# A nanobody against a bacterial DUF2283 domain-containing protein

The target, a DUF2283 domain-containing protein: MKISYDAEVDALSITFRETTVTTQHLAEGIAADYDAEGQLAGIEILDAVKRFGGQETLRQVIIEGIGLSVTNENMTNVEKTTA

The starting nanobody, numbered sequentially along the chain: QVQLVESGGGSVQAGGSLRLSCAASGNISSIKIMGWFRQAPGKEREGVAALKTGNGITYYADSVKGRFTVSLDNAKNTVYLQMNSLKPEDTALYYCAAYVRDLAPASMFPRLVKYWGQGTQVTVSA

Every structure and effect described here is a computed prediction, and none rests on a binding measurement.

## The binder's CDR2 and CDR3 loops

The first mutant has arginine in place of Ile57 in CDR2 and isoleucine in place of Arg101 in CDR3, and its predicted affinity decreases relative to the starting design. Originally, Ile57 lies against the target's Glu18 and Thr19, while Arg101 forms salt bridges with target Asp6 and Glu8 and touches Val9. Isoleucine cannot keep those charge pairs, but the mutant has no reliably modelled orientation, so the cause remains open. The starting design stays as the baseline.

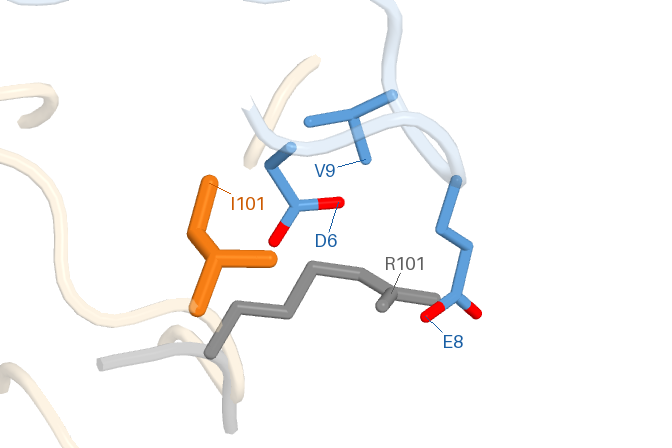
Isoleucine in place of Arg101 near Asp6, Glu8 and Val9, with the old side chain gray, the new one orange and target residues blue. Dashes in these pictures mark polar contacts in a single prediction; the discussion ignores those that don't recur across predictions.

With alanine in place of both Thr58 in CDR2 and Ser107 in CDR3, predicted affinity increases. Thr58 hydrogen-bonds to target Thr20 and pairs backbone to backbone with Val21. Ala58 keeps that pairing and bonds to Thr20 through its own main chain, so the threonine hydroxyl seems dispensable. Ser107 only grazes target Thr23, and Ala107 has no lasting contact. The contacts do not explain the gain. Both alanines enter the baseline.

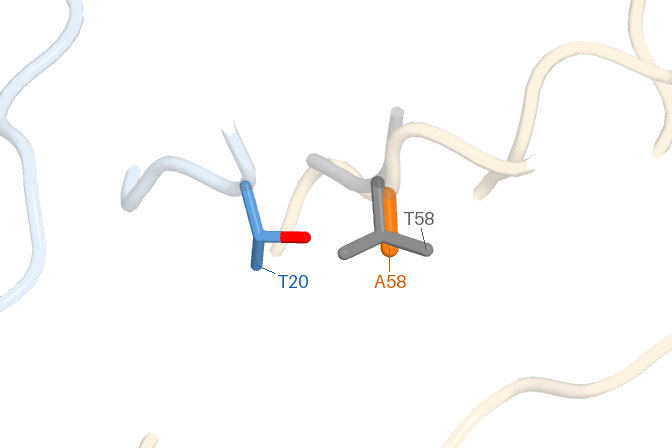
Alanine in place of Thr58, beside target Thr20.

Arginine in place of Tyr59 in CDR2, together with glutamate in place of Pro105 in CDR3, leaves predicted affinity about the same. Tyr59 rests on target Val21. Arg59 does too, and adds a hydrogen bond to Thr23 and a salt bridge to Asp33. Glu105, like the proline, sits against target Glu44. The new polar bonds may merely repay the cost of taking charged groups out of water, or be offset by placing one acid beside another. Neither replacement is kept.

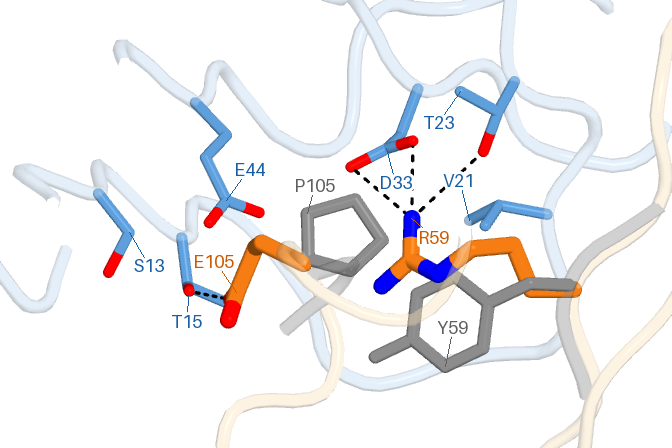
Arginine in place of Tyr59 and glutamate in place of Pro105, with target Val21, Thr23, Asp33 and Glu44.

A mutant with phenylalanine in place of Tyr59 and proline in place of Asp102 in CDR3 is expected to be a stronger binder. Phe59 retains the contact with target Val21 and also meets Asp33, so the ring serves without its hydroxyl. Neither residue at 102 holds a steady contact with the target. Proline may stiffen the loop, and losing the aspartate removes a negative charge from a binder facing an acidic surface. The two replacements cannot be credited separately, and both are carried forward.

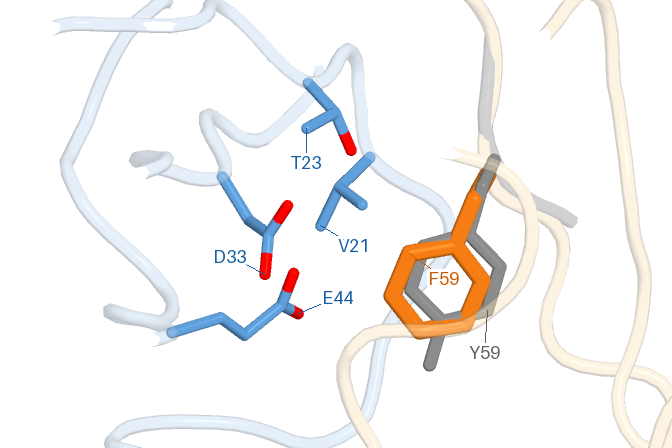
Phenylalanine in place of Tyr59, among target Val21, Thr23, Asp33 and Glu44.

Predicted affinity is essentially unchanged with serine in place of Ala58 and phenylalanine in place of Ala104 in CDR3. Ser58 preserves the backbone pairing with target Val21 and makes a main-chain hydrogen bond to Thr20. Whereas Ala104 has no persistent contact, Phe104 reaches target Ala11, Ser13 and Glu44, although the binder's Phe59 loses touch with Asp33. There is room for a ring here, but filling it brings no evident net benefit. The baseline stands.

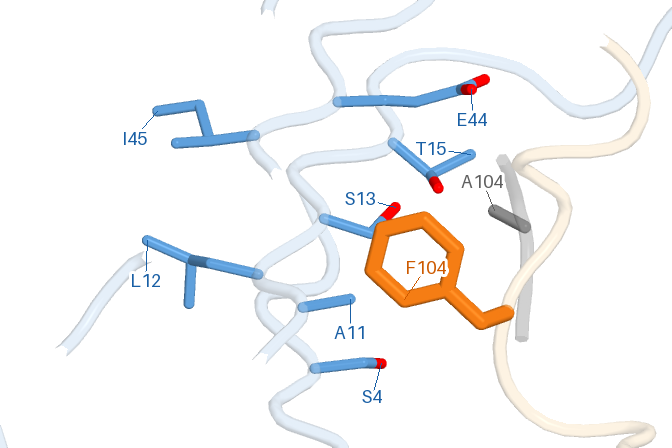
Phenylalanine in place of Ala104, near target Ala11, Ser13 and Glu44.

## Contacts with the target's loops and adjoining strands

Asparagine in place of Ile57, combined with isoleucine in place of Arg101, gives what is expected to be a weaker binder. Asn57 still touches target Thr19 but lacks the isoleucine's contact with Glu18. Ile101 lies against target Asp6 and Val9, giving up the salt bridges to Asp6 and Glu8. The binder's Met108 gains packing against target His25, which apparently does not compensate. Either replacement could be responsible, and both are dropped.

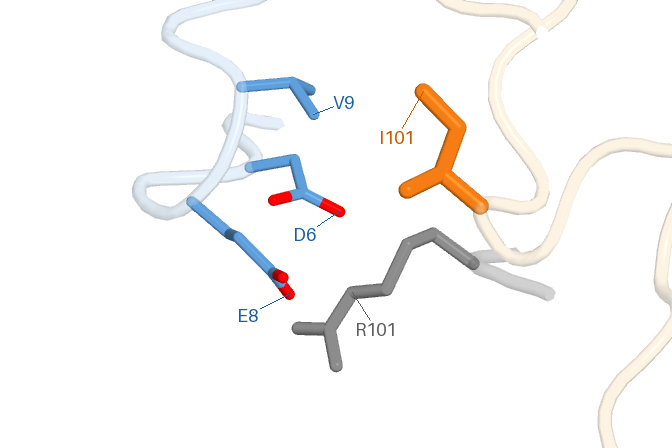
Isoleucine in place of Arg101, facing target Asp6, Glu8 and Val9.

With valine in place of Ala58 and tyrosine in place of Arg111 in CDR3, predicted affinity decreases sharply. In the baseline, Ala58 pairs with the backbone of target Val21, and Arg111 lies along target Leu46 while forming a salt bridge with Asp47. The mutant cannot be placed on the target with confidence, so its contacts are unknown. Tyrosine lacks the charge for that bridge, which is a plausible cause, though the branched valine may contribute. The baseline is retained.

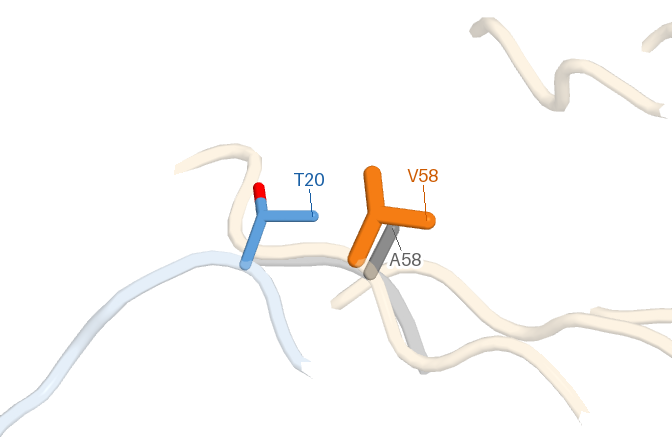
Valine in place of Ala58, next to target Thr20.

The mutant with asparagine in place of Ile57 and leucine in place of Ala58 is expected to bind more weakly. This time Asn57 hydrogen-bonds to target Glu18 but leaves Thr19. Leu58 maintains the pairing with Val21 and leans on Thr20. Elsewhere, the binder's Phe59 parts from target Asp33, and Met108 from Thr23. Bulk at 58 may disturb the neighboring fit, but Asn57 appears in both this and an earlier unfavorable pair and is equally suspect. Neither is adopted.

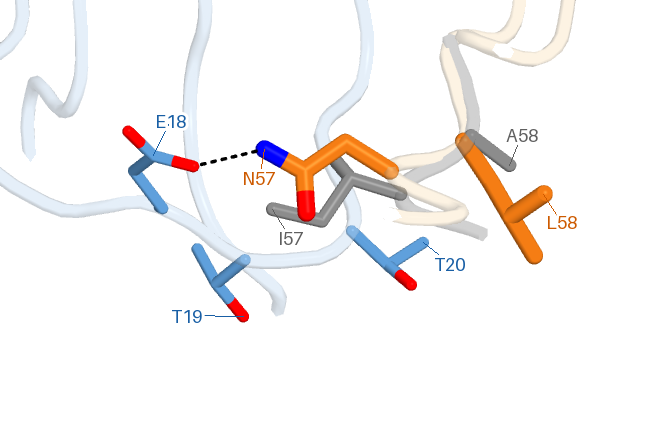
Leucine in place of Ala58 and asparagine in place of Ile57, alongside target Glu18, Thr19 and Thr20.

## CDR3 and the surface around target Glu44 and Leu46

Predicted affinity decreases with lysine in place of Arg101 and valine in place of Phe109, both in CDR3. Lysine preserves the salt bridges to target Asp6 and Glu8. The change at 109 is more drastic: phenylalanine covers target His25, Gly29, Ile30, Ala31 and Leu46, whereas valine reaches only Leu46. The binder also loses the Lys52 salt bridge to target Glu18, the Phe59 contact with Asp33 and the Leu112 contact with Leu46. Uncovering a largely nonpolar patch is the likelier cause, and the baseline stays.

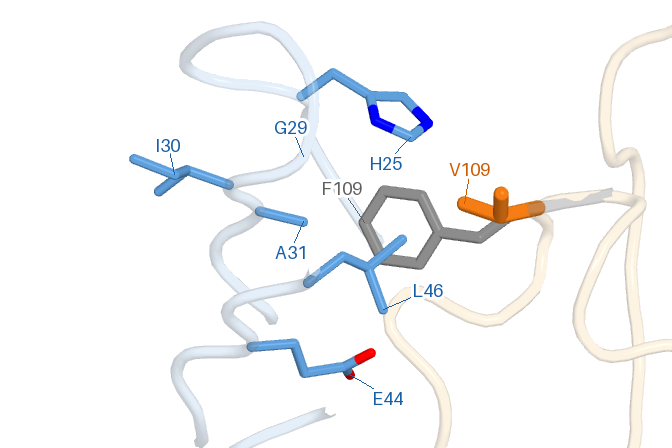
Valine in place of Phe109, with target His25, Gly29, Ile30, Ala31 and Leu46.

Histidine in place of Ala104 and leucine in place of Pro105 make little difference to predicted affinity. Where alanine has no regular contact, His104 just brushes target Thr15 and Glu18. Leu105 takes over the proline's packing against target Glu44, which the binder's Phe109 now touches as well. This stretch of CDR3 appears to tolerate quite different side chains without profiting from them. The replacements are not kept.

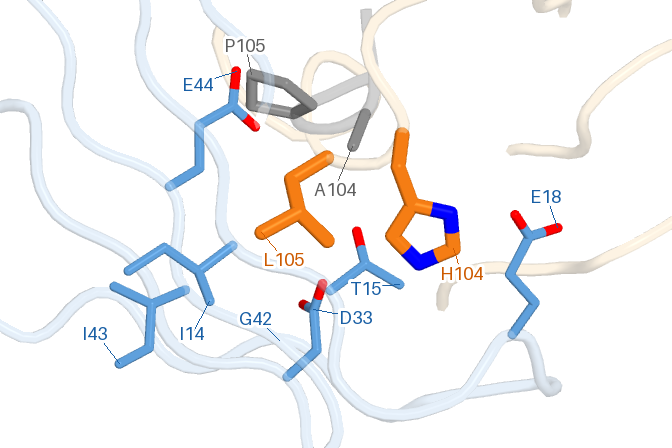
Leucine in place of Pro105 and histidine in place of Ala104, near target Thr15, Glu18 and Glu44.

A weaker binder is expected from asparagine in place of Arg101 and glutamate in place of Phe109. Asn101 offers a hydrogen bond to target Asp6 instead of the salt bridges to Asp6 and Glu8. Glu109, like valine before it, retains only Leu46 from the patch that the ring covers, and a carboxylate is a poor match for nonpolar surroundings. Both mutants at 109 point to a need for the ring, although each also alters 101. The baseline is unchanged.

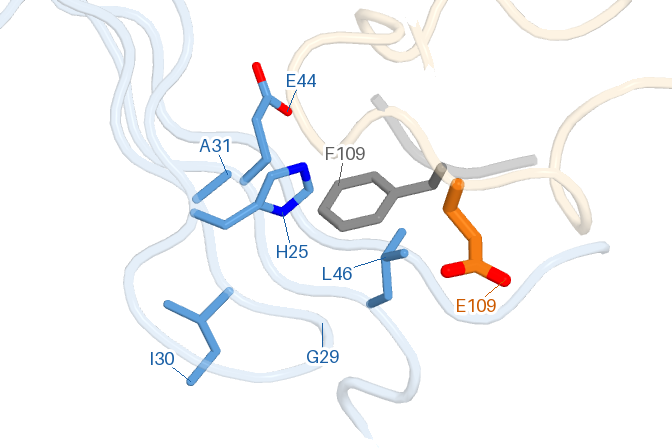
Glutamate in place of Phe109, with target His25, Gly29, Ile30, Ala31 and Leu46.

With aspartate in place of both Pro105 and Arg111, the mutant is expected to be a far weaker binder. It also settles on the target in a different orientation. Asp105 leaves target Glu44 and only skims Val21, Thr22 and Thr23. Asp111 abandons Leu46 and Asp47, instead touching target Glu28 and hydrogen-bonding to His25 and the Gly29 backbone. Since the earlier mutant with an acid at 105 holds level, the charge reversal at 111 is the main suspect: in the original orientation, it would set like charges together at Asp47. Both replacements are discarded.

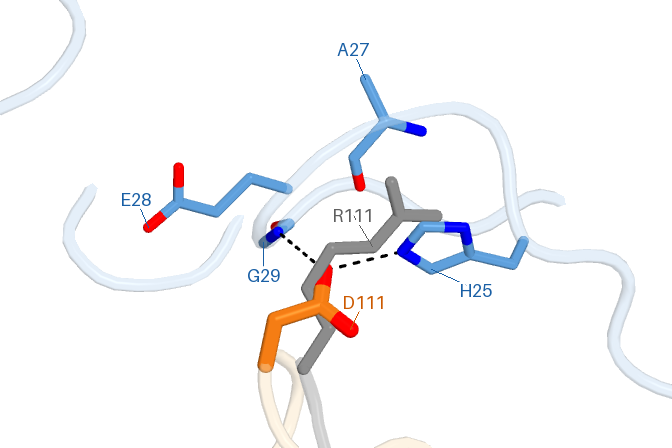
Aspartate in place of Arg111 near target His25, Glu28 and Gly29, with the old binder superimposed on the new pose.

## Around the target's acidic residues

Glutamate in place of Phe59, paired with tyrosine in place of Leu103 in CDR3, decreases predicted affinity. Glu59 still touches target Val21, but loses Asp33 and brings its negative charge close to Glu44. Tyr103 rests against target Ser4 rather than Asp6, the leucine's partner. Repulsion at 59 would fit the tolerance there for tyrosine, phenylalanine and arginine, though the shift at 103 may also cost something. The baseline remains.

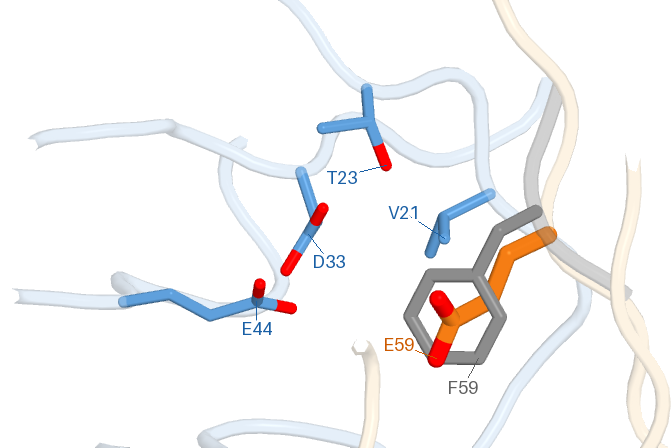
Glutamate in place of Phe59, among target Val21, Thr23, Asp33 and Glu44.

With tyrosine in place of Arg101 and leucine in place of Met108 in CDR3, predicted affinity increases. Tyr101 gives up the salt bridges to target Asp6 and Glu8 and lies against Glu8 and Val9, while the backbone of the binder's Leu103 gains a hydrogen bond to Asp6. Leu108 reproduces the methionine's packing against target Thr23 and its backbone hydrogen bond to His25. The salt bridges are thus not essential, perhaps because a broad ring and a main-chain bond can substitute for them. Leucine may also help by being less flexible than methionine. Both replacements join the baseline.

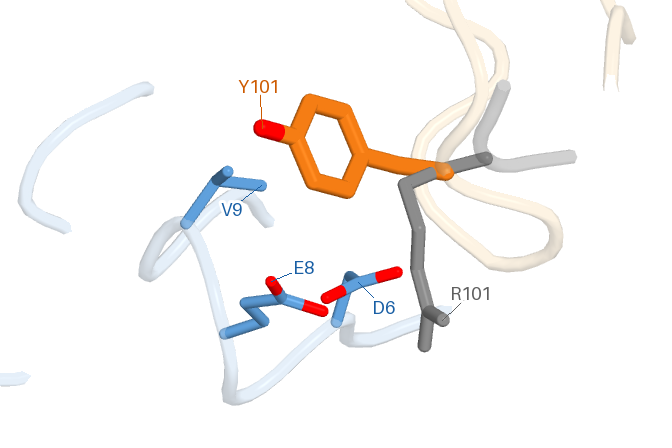
Tyrosine in place of Arg101, beside target Asp6, Glu8 and Val9.

Predicted affinity decreases greatly with glutamate in place of Tyr101 and valine in place of Leu103. Glu101 loses the ring's contacts with target Glu8 and Val9 and finds no stable partner, plausibly because Asp6 and Glu8 repel it. Val103 keeps the backbone hydrogen bond to Asp6, but its shorter side chain no longer lies against that residue. The main-chain bond evidently cannot make up for these losses, and the baseline is kept.

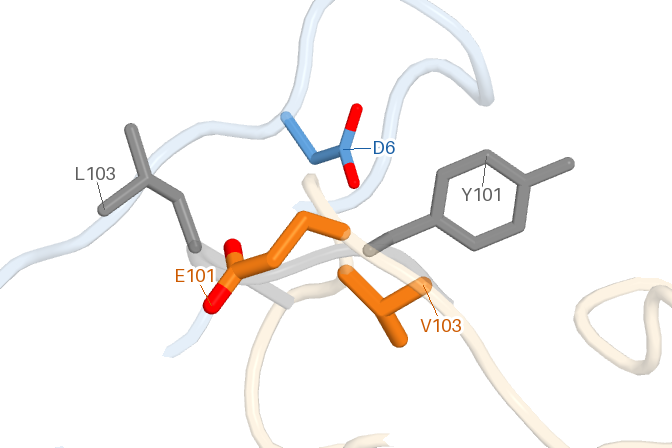
Valine in place of Leu103 and glutamate in place of Tyr101 with target Asp6, the old binder overlaid on the new pose.

Serine in place of Gly56 in CDR2 and proline in place of Ala106 in CDR3 yield a mutant expected to be a weaker binder. Position 56 has no sustained target contact before or after. Pro106 loses the alanine's contact with target Glu44, which the binder's Pro105 picks up. So small an exchange hardly explains the result. Both replacements restrict the backbone and might strain their loops. Neither is carried forward.

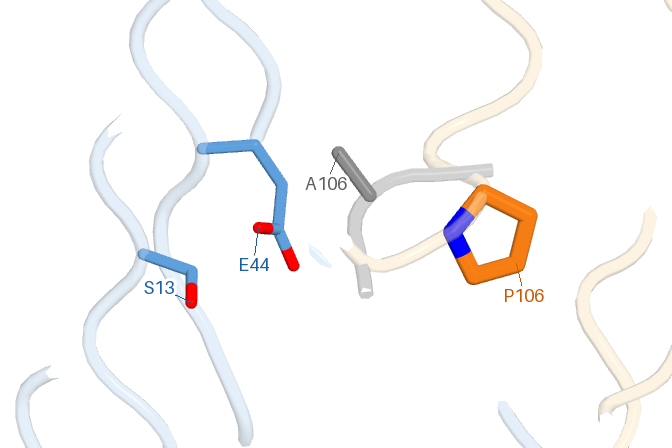
Proline in place of Ala106, near target Ser13 and Glu44.

## The interface as a whole

The best design carries Ala58, Phe59, Tyr101, Pro102, Ala107 and Leu108. It is expected to be a far stronger binder than the starting nanobody, and its interface is modelled with moderate confidence.

Its sequence: QVQLVESGGGSVQAGGSLRLSCAASGNISSIKIMGWFRQAPGKEREGVAALKTGNGIAFYADSVKGRFTVSLDNAKNTVYLQMNSLKPEDTALYYCAAYVYPLAPAALFPRLVKYWGQGTQVTVSA

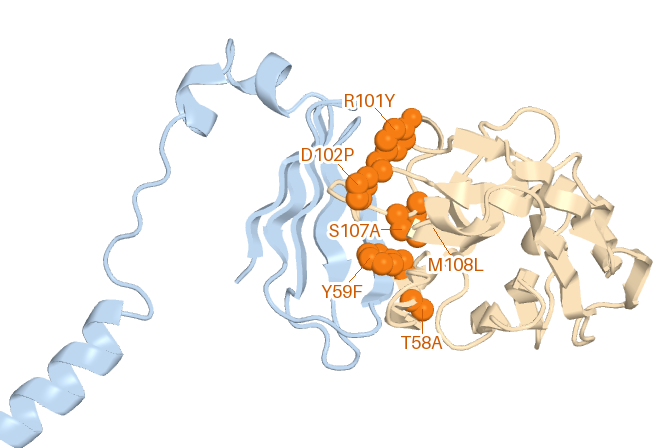
The whole final complex, with the target pale blue, the binder pale orange and side chains that differ from the start as orange spheres.

The predictions favor a binder that pairs with the target's backbone and covers the nonpolar patches among its acidic residues. Because replacements come in pairs, preferences at single positions remain inferences. Binder residues 58 and 60 provide the pairing with target Val21 and Thr23, with a small side chain preferred at 58. Beside them, the models favor isoleucine at 57 against target Glu18 and Thr19, and phenylalanine at 59 over Val21.

In CDR3, they favor tyrosine at 101 against target Glu8 and Val9, and leucines at 103 and 108 against Asp6 and Thr23, respectively. The clearest preferences are a large aromatic ring at 109, spanning target His25, Ile30, Ala31 and Leu46, and arginine at 111, paired with Asp47. Positions 104 and 105 seem permissive, and extra contacts there bring no predicted gain. The predictions argue against shrinking Phe109, removing the positive charge at 111, combining serine at 56 with proline at 106, and placing acidic side chains at 59, 101, 109 or 111.